Target: Large polyvalent protein associated domain-containing protein, from Bacteria: MSADGKKKYKIRHAAQQVAQRVKEDYPQVKTEIDFETIEAGEDAYVWITVDTPDLIDDVRAAACNYAGDFWEAEDIFIVPRMR
Starting antibody Fv, VH then VL, each chain numbered sequentially: VH: EVHLLESGGNLVQPGGSLRLSCAASGFTSPYAIMSWVRQAPGKGLEWVSGVYIKRDYTDYADAVKGRFTITRDNSKNTLYLQMNSLRAEDTAIYYCAKLSPVIISPGDSSWGQGTLVTVSS VL: DIQMTQSPSSLSASVGDRVTITCQASQDIYNMLAWYQQKPGKAPELRIYDASSLFTGVPSRFSGSGSGTDFTFTISSLQPEDIATYYCQQYRKLPWTFGPGTKVDIK

This is the structural model for those sequences.
């Protein structure tokens, strides 16, 4: 596997882990991983749909905390997006 | 708490150069883009340039590409904007701003008070 | 680049009135839109982000809505301290861009 393919695999894994950990803590949310609409310098979006507006801030904080683990450990920049 | 302090604004002739500095303190989101935003007298806001806090990725507004260079010195926690080939239309208040596409704390949107650059004969 | 427009360019309203400002993007920005308040001689201050999320410490009379290309900012009951110019800003794509601003005054 090329260095680029190994990086892409790590990015996909990181995005999947962020989405999974959010859903484990907030089973009512929906998540979508997005590699296409990102801006330069970002590796992936995790779109999180929260039907209960009161939870949005808590879900955002949790998602950013989980994404921070991959940024700190792997230099992988997963960006949570709330909708 | 995030504090931003700009300096280096001055009167300069067209074609001249100027370097702006922004001293930053406080905690910072990994998502932050340290930015320069300018506002010409009586006009709206214009994003000029930015750099990710934790990455060496920079970008520029089209109007300043090739003339302005953003850099940072992590040892001094300072952001710089080198402005060359200055034009009258570069006259503005230049704000240093810590802006994030992901907001989780008050420090994720922080602005300095601005520094005035006047480009005039 | 993504162009941002705002309407109206200025307005005057009475204390207690509901004020509505609209913002339109030249392409889909999803919910990646912020609203800033700027008082004369001061730096802008964030009021709304992600189209509808209230920034910390901002009074609940401020709200935002919209997605895609059409966005609305509302002050439910205008107060004297809300006299300012309001800007929308997209952060979907660099370079980030602002709307031209809406000046809000009291009658």
């Amino acid at each position: 596997m090329s260095a680029d393919g190994k990086k892409k695999y790590k990015i996909r894994h990181a995005a999947q882990q962020v989405a999974q950990r959010v859903k484990e803590d907030y089973p009512q949310v929906k998540t979508e991983i997005d590699f296409e609409t990102i801006e330069a310098g970002e590796d992936a979006y995790v779109w999180i749909t929260v039907d209960t507006p009161d939870l949005i801030d808590d879900v955002r904080a949790a998602a950013c905390n989980y994404a921070g683990d991959f940024w700190e450990a792997e230099d992988i920049f997963i960006v949570p997006r709330m909708r | 708490e995030v504090h931003l302090l700009e300096s280096g604004g001055n009167l300069v002739q067209p074609g001249g150069s100027l370097r702006l500095s922004c001293a930053a303190s406080g905690f910072t989101s990994p998502y932050a883009i340290m930015s320069w935003v300018r506002q010409a007298p009586g006009k709206g806001l214009e994003w000029v340039s930015g750099v990710y806090i934790k990455r060496d990725y920079t970008d520029y507004a089209d109007a300043v590409k090739g003339r302005f260079t953003i850099t940072r010195d992590n040892s001094k926690n300072t952001l710089y904007l080198q402005m060359n080939s200055l034009r009258a239309e570069d006259t503005a208040i230049y704000y240093c701003a810590k802006l994030s596409p992901v907001i989780i704390s008050p420090g994720d949107s922080s602005w300095g008070q601005g520094t005035l650059v006047t480009v005039s004969s | 680049d993504i162009q941002m427009t705002q309407s109206p360019s200025s307005l005057s309203a009475s204390v207690g009135d509901r004020v509505t400002i609209t913002c339109q993007a030249s392409q889909d920005i999803y919910n990646m839109l912020a609203w800033y308040q700027q008082k004369p001689g001061k730096a802008p201050e964030l009021r709304i982000y992600d189209a509808s999320s209230l920034f910390t410490g901002v009074p609940s009379r401020f709200s935002g809505s919209g997605s895609g290309t059409d966005f609305t900012f509302t002050i439910s009951s205008l107060q004297p301290e809300d006299i300012a110019t309001y800007y929308c800003q997209q952060y979907r794509k660099l370079p980030w861009t602002f709307g031209p601003g809406t000046k809000v005054d009291i009658k």

Structures and outcomes alike are computed, not measured: a model judged each predicted interface and estimated how binding would change.

## Round 1: VL 32

The change was M to E at position 32 of VL, in CDR-L1. The methionine had lain against the target's Y45, W47 and R81. The variant scored far below the starting design, which stayed the current lead. E32 could not be placed with confidence. Probably a charged side chain was a poor substitute for a nonpolar one beside two aromatic residues, even with R81 nearby.

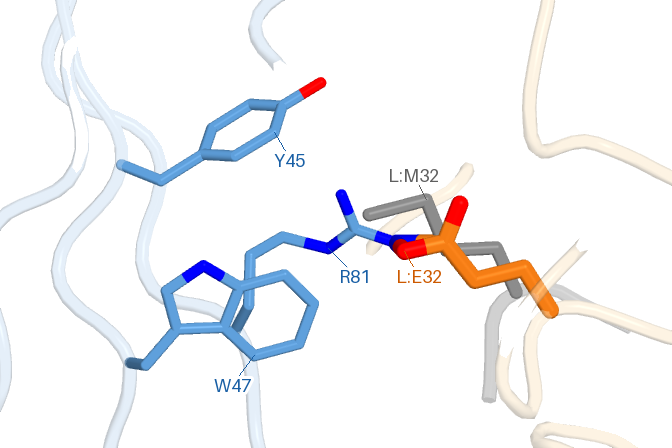
Close-up of VL M to E at position 32, old side chain gray and new one orange, with target residues Y45, W47 and R81 in blue. Here and below, any dashes link polar atoms that lie close in one sampled model; the description keeps to bonds found in a majority of the models.

## Round 2: VL 31

Next door in CDR-L1, VL changed from N to R at position 31. The asparagine side chain had hydrogen-bonded to the backbone of the target's M82. This single change was predicted to be helpful, and it became the current lead. R31 now rested against target R83, as did VL Y30, while VL M32 lost its contact with Y45. The longer side chain may simply have offered more contact surface, but two arginines side by side are not an obvious source of gain, and the contacts leave the result partly unexplained.

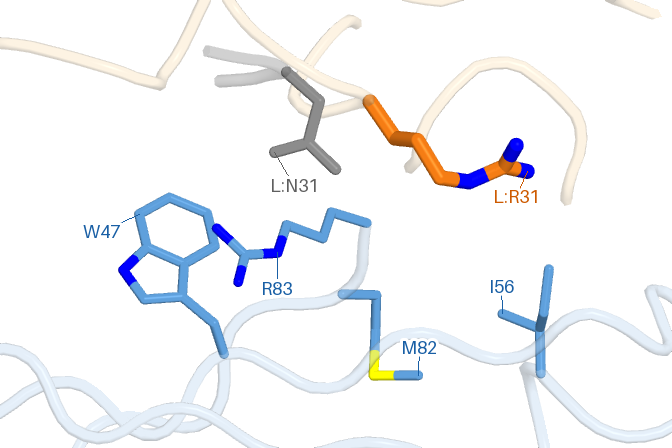
Close-up of VL N to R at position 31, with target residues W47, I56, M82 and R83.

## Round 3: VH 104 and VL 49

Two changes came together: I to F at position 104 of VH, in CDR-H3, and Y to E at position 49 of VL, a framework residue. I104 had packed against the target's R60 and C64; Y49 had packed against R60 and hydrogen-bonded to it. The pair was expected to hurt, and the current lead stood. F104 met C64, F77 and P80, but E49 held no steady contact, despite a charge opposite to that of R60. Losing the tyrosine's contacts may have outweighed what the phenylalanine gained, though the pair cannot be separated.

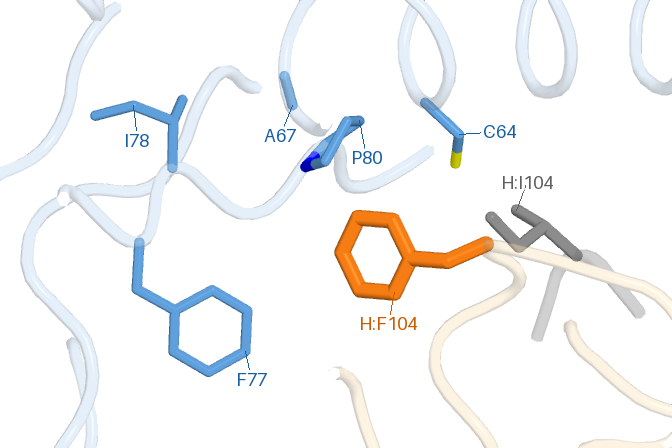
Close-up of VH I to F at position 104, the old binder laid onto the new pose, with target residues C64, A67, F77, I78 and P80.

## Round 4: VH 52, VH 103 and VL 49

VH changed from Y to F at position 52 (CDR-H2) and from I to F at position 103 (CDR-H3), while VL changed from Y to R at position 49. Y52 had packed against the target's E42 and hydrogen-bonded to it, I103 had made only slight contact with R60, and Y49 had both packed against and hydrogen-bonded to R60. Together they were predicted to destabilize the complex, so the current lead was kept. F52 touched E42 and F77 without the hydrogen bond, and F103 added nothing new. R49 formed a salt bridge with target D57 but sat close to the like charge of R60, a plausible part of the cost.

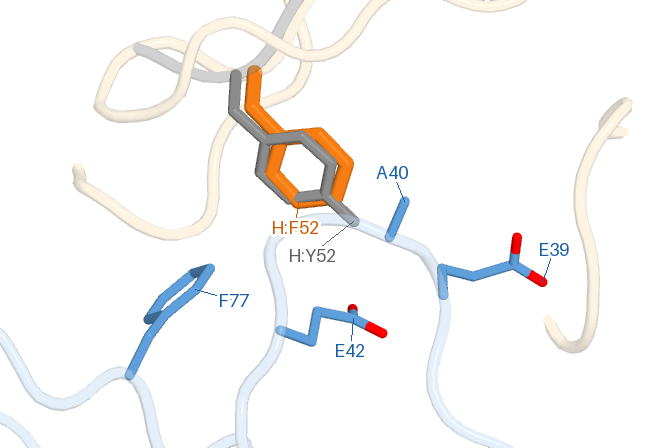
Close-up of VH Y to F at position 52, with target residues E39, A40, E42 and F77.

## Round 5: VH 52, VL 31 and VL 49

The changes were Y to R at position 52 of VH, R to D at position 31 of VL and Y to W at position 49 of VL. The old residues had contacted the target's E42, R83 and R60 respectively. The result was a large predicted loss, and the current lead did not move. New charge pairs did form, R52 with E42 and D31 with R81, and W49 still packed against R60. But VH R55 came away from F77, VL Y30 from R83 and VL M32 from W47. The new salt bridges apparently did not repay that lost packing; which change did the damage is unknown.

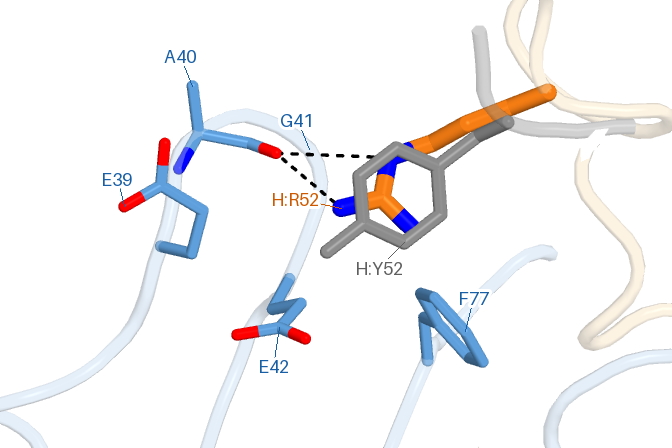
Close-up of VH Y to R at position 52, with target residues E39, A40, G41, E42 and F77.

## Round 6: VL 50, 91 and 92

All three changes fell in VL: D to M at position 50 (CDR-L2), and Y to K at 91 and R to K at 92 (both CDR-L3). D50 had formed a salt bridge with the target's R60, Y91 had lightly touched R81, and R92 had hydrogen-bonded to T37 and packed against W47. The trio scored far below the current lead, which remained in place. None of the new side chains could be placed with confidence. Removing the negative charge that faced R60 is a likely contributor, but the three were not tested apart.

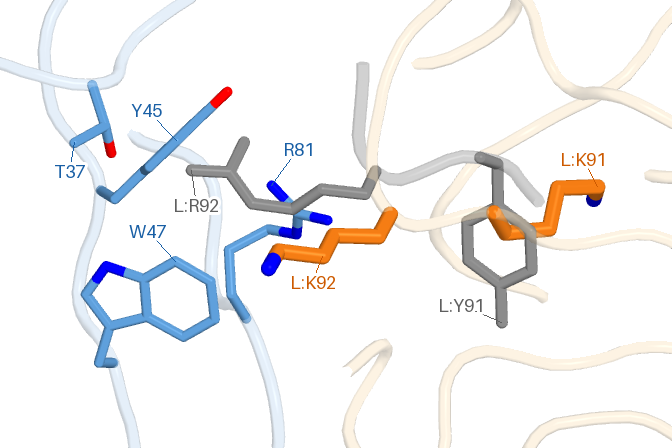
Close-up of VL Y to K at position 91 and R to K at position 92, with target residues T37, Y45, W47 and R81.

## Round 7: VH 31, VL 91 and VL 92

VH changed from Y to F at position 31, in CDR-H1; VL changed from Y to D at 91 and from R to V at 92. Y31 had packed against the target's C64, V79 and P80 and hydrogen-bonded to the backbone of I78. VL Y91 had grazed R81, and R92 had contacted T37 and W47. A predicted loss followed, and the current lead was retained. F31 now met W71 instead, and D91 gained a salt bridge with R81, but V92 made only slight contacts. Valine cannot form the side-chain hydrogen bond that arginine had made, which may be part of the reason.

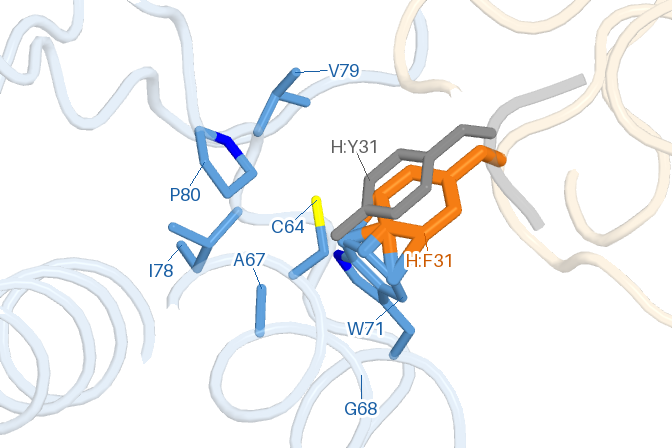
Close-up of VH Y to F at position 31, with target residues C64, A67, G68, W71, I78, V79 and P80.

## Round 8: VH 30, 52 and 101

Three VH changes were made: P to V at position 30 (CDR-H1), Y to A at 52 and P to K at 101 (CDR-H3). P30 had packed against the target's W71, Y52 had packed against and hydrogen-bonded to E42, and P101 had lightly touched R81. The set was predicted to stabilize the complex by a large margin, and it became the current lead. V30 stayed on W71, and A52 kept only a slight contact with A40. K101 formed salt bridges with both E39 and E42 and a hydrogen bond with Y45, although it lay near the like charge of R81. A positive charge facing two glutamates is the likeliest source of the gain, but no variant isolated it.

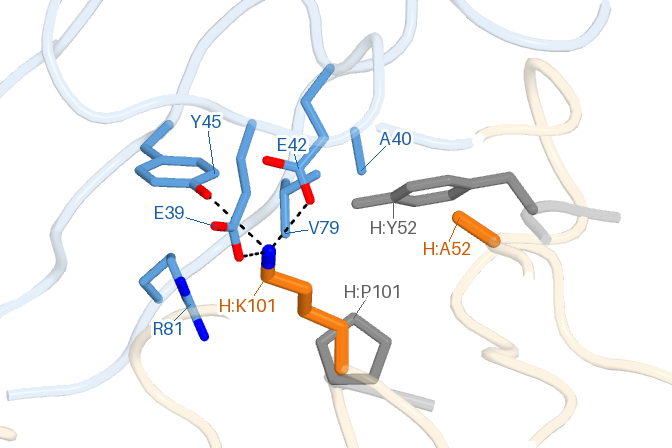
Close-up of VH Y to A at position 52 and P to K at position 101, with target residues E39, A40, E42, Y45, V79 and R81.

## Round 9: VH 31 and VL 93

VH changed from Y to W at position 31, and VL from K to G at position 93, in CDR-L3. In this lead Y31 packed against the target's C64, F77, V79 and P80, while K93 made slight contact with E39. The pair was predicted to be harmless, scoring about level, and the current lead was not replaced. W31 kept all four contacts and hydrogen-bonded to the backbone of I78; G93 still brushed E39. One large aromatic ring had replaced another, which fits the lack of change.

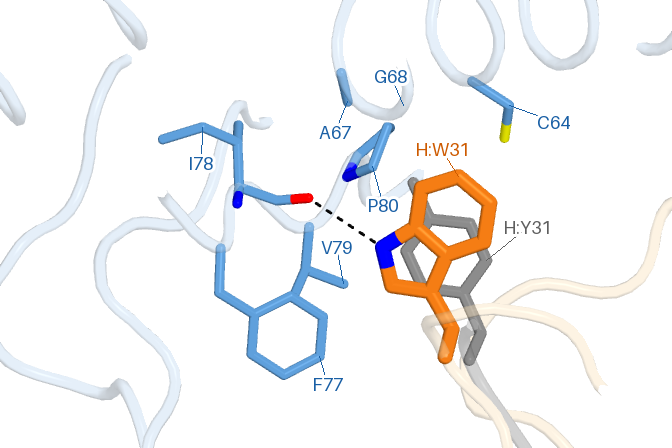
Close-up of VH Y to W at position 31, with target residues C64, A67, G68, F77, I78, V79 and P80.

## Round 10: VH 54 and VL 92

The changes were K to I at position 54 of VH, in CDR-H2, and R to D at position 92 of VL. K54 had packed against the target's W71 and F77, and the backbone of R92 had hydrogen-bonded to R81. The double change scored above its parent and became the current lead. I54 held the same two aromatic residues, while D92 kept the backbone hydrogen bond and added a salt bridge with R81. Opposite charges at R81 could explain the gain, but the changes arrived together.

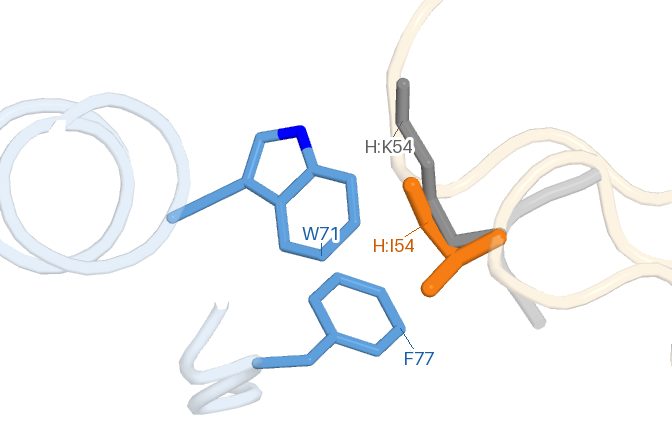
Close-up of VH K to I at position 54, with target residues W71 and F77.

## Round 11: VH 57, VH 101 and VL 49

VH changed from Y to Q at position 57 (CDR-H2) and from K to R at 101; VL changed from Y to F at 49. Y57 had packed against the target's A40, K101 had bridged E39 and E42 and hydrogen-bonded to Y45, and Y49 had packed against R60. No real change was predicted, and the current lead carried on. Q57 touched A40 and G41, F49 stayed on R60, and R101 kept its salt bridge with E42 but not the one with E39. The retained positive charge at 101 and the retained ring at 49 plausibly account for the tolerance.

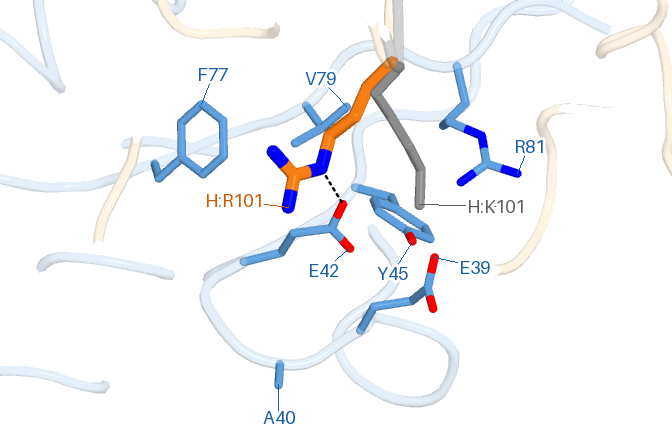
Close-up of VH K to R at position 101, with target residues E39, A40, E42, Y45, F77, V79 and R81.

## Round 12: VH 54 and VL 32

VH changed from I to K at position 54, and VL from M to F at position 32. I54 had packed against the target's W71 and F77, M32 against W47 and R81. The outcome was neutral, and the current lead stayed. K54 kept W71 but lost F77; F32 held both of its partners. Both new side chains can still offer nonpolar surface to an aromatic neighbor, a likely reason for the small effect.

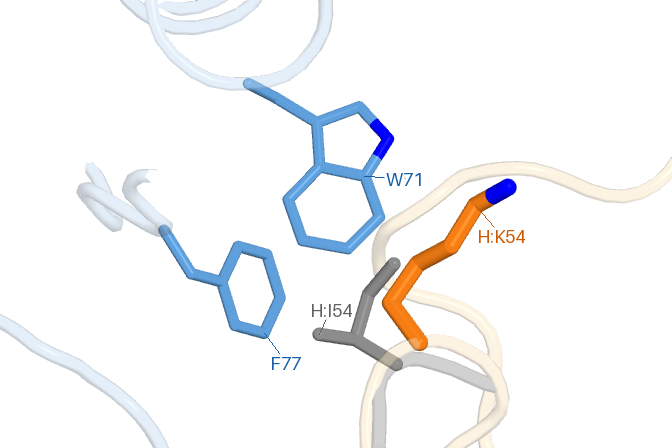
Close-up of VH I to K at position 54, with target residues W71 and F77.

## Round 13: VH 54, VH 55 and VL 92

VH changed from I to L at position 54 and from R to Y at 55, both in CDR-H2, while VL changed from D to A at 92. R55 had formed salt bridges with the target's D43 and D75 and hydrogen-bonded to the backbone of G41 and D75. I54 had packed against W71 and F77, and D92 had paired with R81. The trio was expected to hurt badly, and the current lead was untouched. The whole pose shifted: Y55 packed against C64 and F77, while L54 and A92 made only slight contacts. Losing the positive charge that faced two aspartates probably mattered, though the shift blurs each change's share.

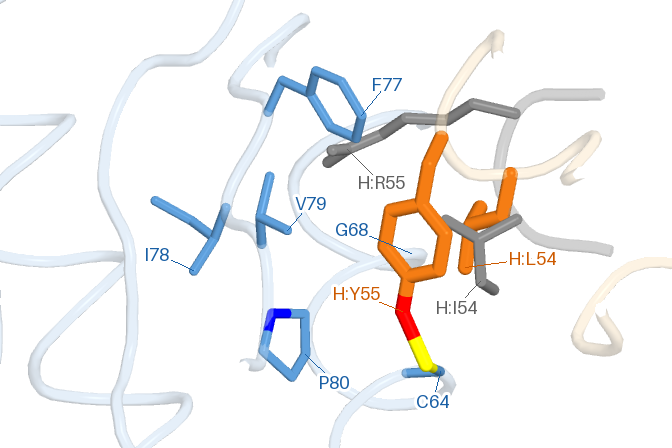
Close-up of VH I to L at position 54 and R to Y at position 55, the old binder laid onto the new pose, with target residues C64, G68, F77, I78, V79 and P80.

## Round 14: VL 92

A single change, D to N at position 92 of VL, removed a charge. D92 had formed a salt bridge and a backbone hydrogen bond with the target's R81. The variant scored level with the current lead, which was kept. N92 retained the backbone hydrogen bond and made another to R81 in place of the salt bridge. Here, it seems, a polar side chain could do the work of a charged one.

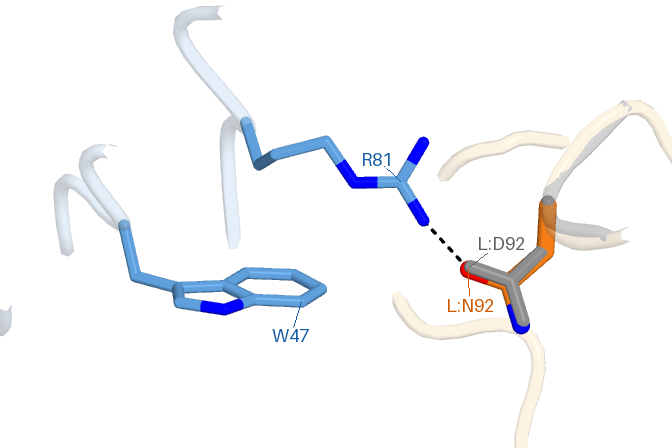
Close-up of VL D to N at position 92, with target residues W47 and R81.

## Round 15: VH 30, VL 31 and VL 92

VH changed from V to A at position 30; VL changed from R to D at 31 and from D to K at 92. V30 had packed against the target's W71 and F77, R31 against M82 and R83, and D92 had paired with R81. A large predicted loss resulted, and the current lead held. A30 only skimmed F77, D31 formed a salt bridge with R81, and K92 moved to slight contacts with T37 and E39. VL M32 also lost W47. The smaller alanine and the lost D92 pairing may both have contributed, but the changes were not separated.

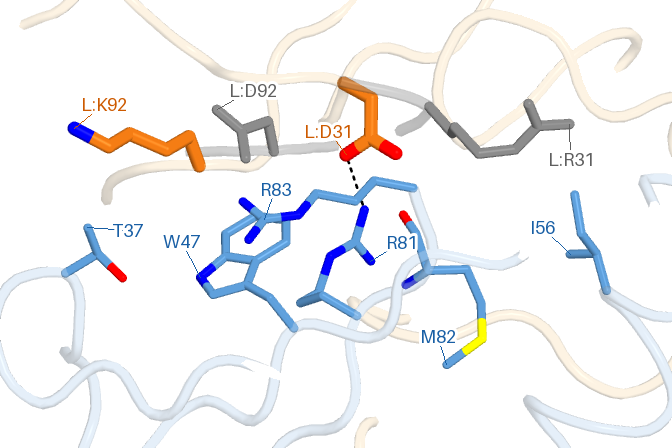
Close-up of VL R to D at position 31 and D to K at position 92, with target residues T37, W47, I56, R81, M82 and R83.

## Round 16: VH 31 and VL 92

VH changed from Y to F at position 31, and VL from D to H at position 92. Y31 had packed against the target's C64, F77, V79 and P80; D92 had paired with R81. The pair was predicted to be harmless, with no meaningful difference, so the current lead remained. F31 kept all four contacts, while H92 hydrogen-bonded to R81 and also packed against W47. The preserved ring at 31 and polar group at 92 fit that result.

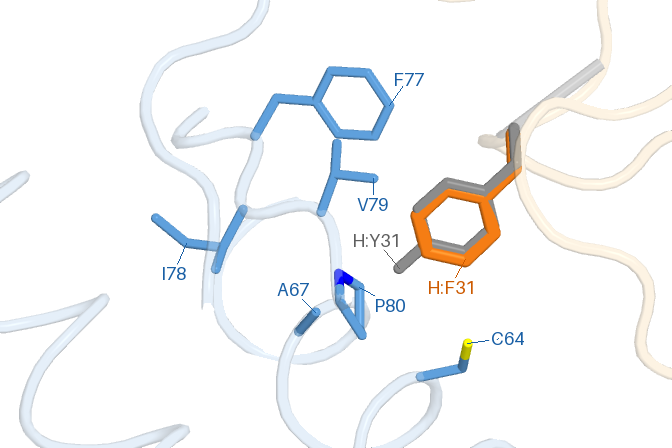
Close-up of VH Y to F at position 31, with target residues C64, A67, F77, I78, V79 and P80.

## Where the lead ended

The best design overall was the one from round 10, predicted to be far better than the start. It carried V30, A52, I54 and K101 in VH, and R31 and D92 in VL.

Final design, VH then VL: VH: EVHLLESGGNLVQPGGSLRLSCAASGFTSVYAIMSWVRQAPGKGLEWVSGVAIIRDYTDYADAVKGRFTITRDNSKNTLYLQMNSLRAEDTAIYYCAKLSKVIISPGDSSWGQGTLVTVSS VL: DIQMTQSPSSLSASVGDRVTITCQASQDIYRMLAWYQQKPGKAPELRIYDASSLFTGVPSRFSGSGSGTDFTFTISSLQPEDIATYYCQQYDKLPWTFGPGTKVDIK

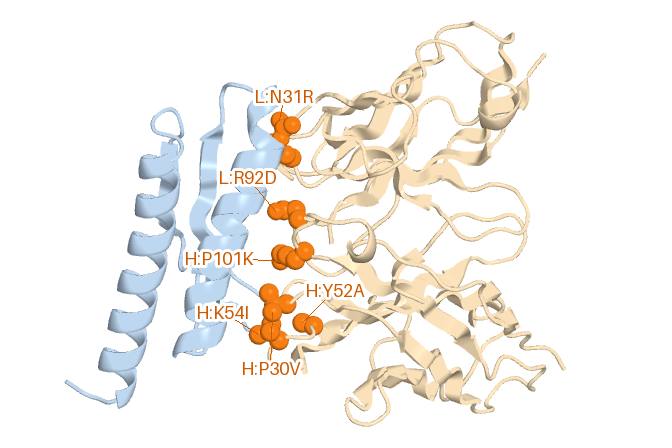
The whole final complex, target pale blue and binder pale orange, with side chains that differ from the start shown as orange spheres.

## What this target wants from a binder

The predictions favored a VH that covers the target's nonpolar patch around C64, W71, F77, V79 and P80. Position 31 wants an aromatic ring: Y, W and F all served in the later lead, although F had been part of a losing trio earlier. Position 30 seems to suit V better than the smaller A, and position 54 accepted I or K, though these were tested only in combinations. Around that patch, charge matters. K or R at VH 101 suits the target's E39 and E42, and R at VH 55 suits D43 and D75; replacing R55 with Y was part of a large predicted loss.

In VL, position 32 needs a nonpolar side chain, M or F, against W47; E there was clearly unfavorable on its own. R at 31 was favored over N, while D appeared in two heavily losing sets. Facing R60, D at 50 and a Y or F ring at 49 look worth keeping, whereas E, R and W at 49 all appeared in losing sets. At 92, beside R81, D, N and probably H were accepted, while A, V and K appeared only in losing combinations. The broad caution is to avoid giving up established packing for a new salt bridge, since several variants gained charge pairs and were still predicted to bind less well.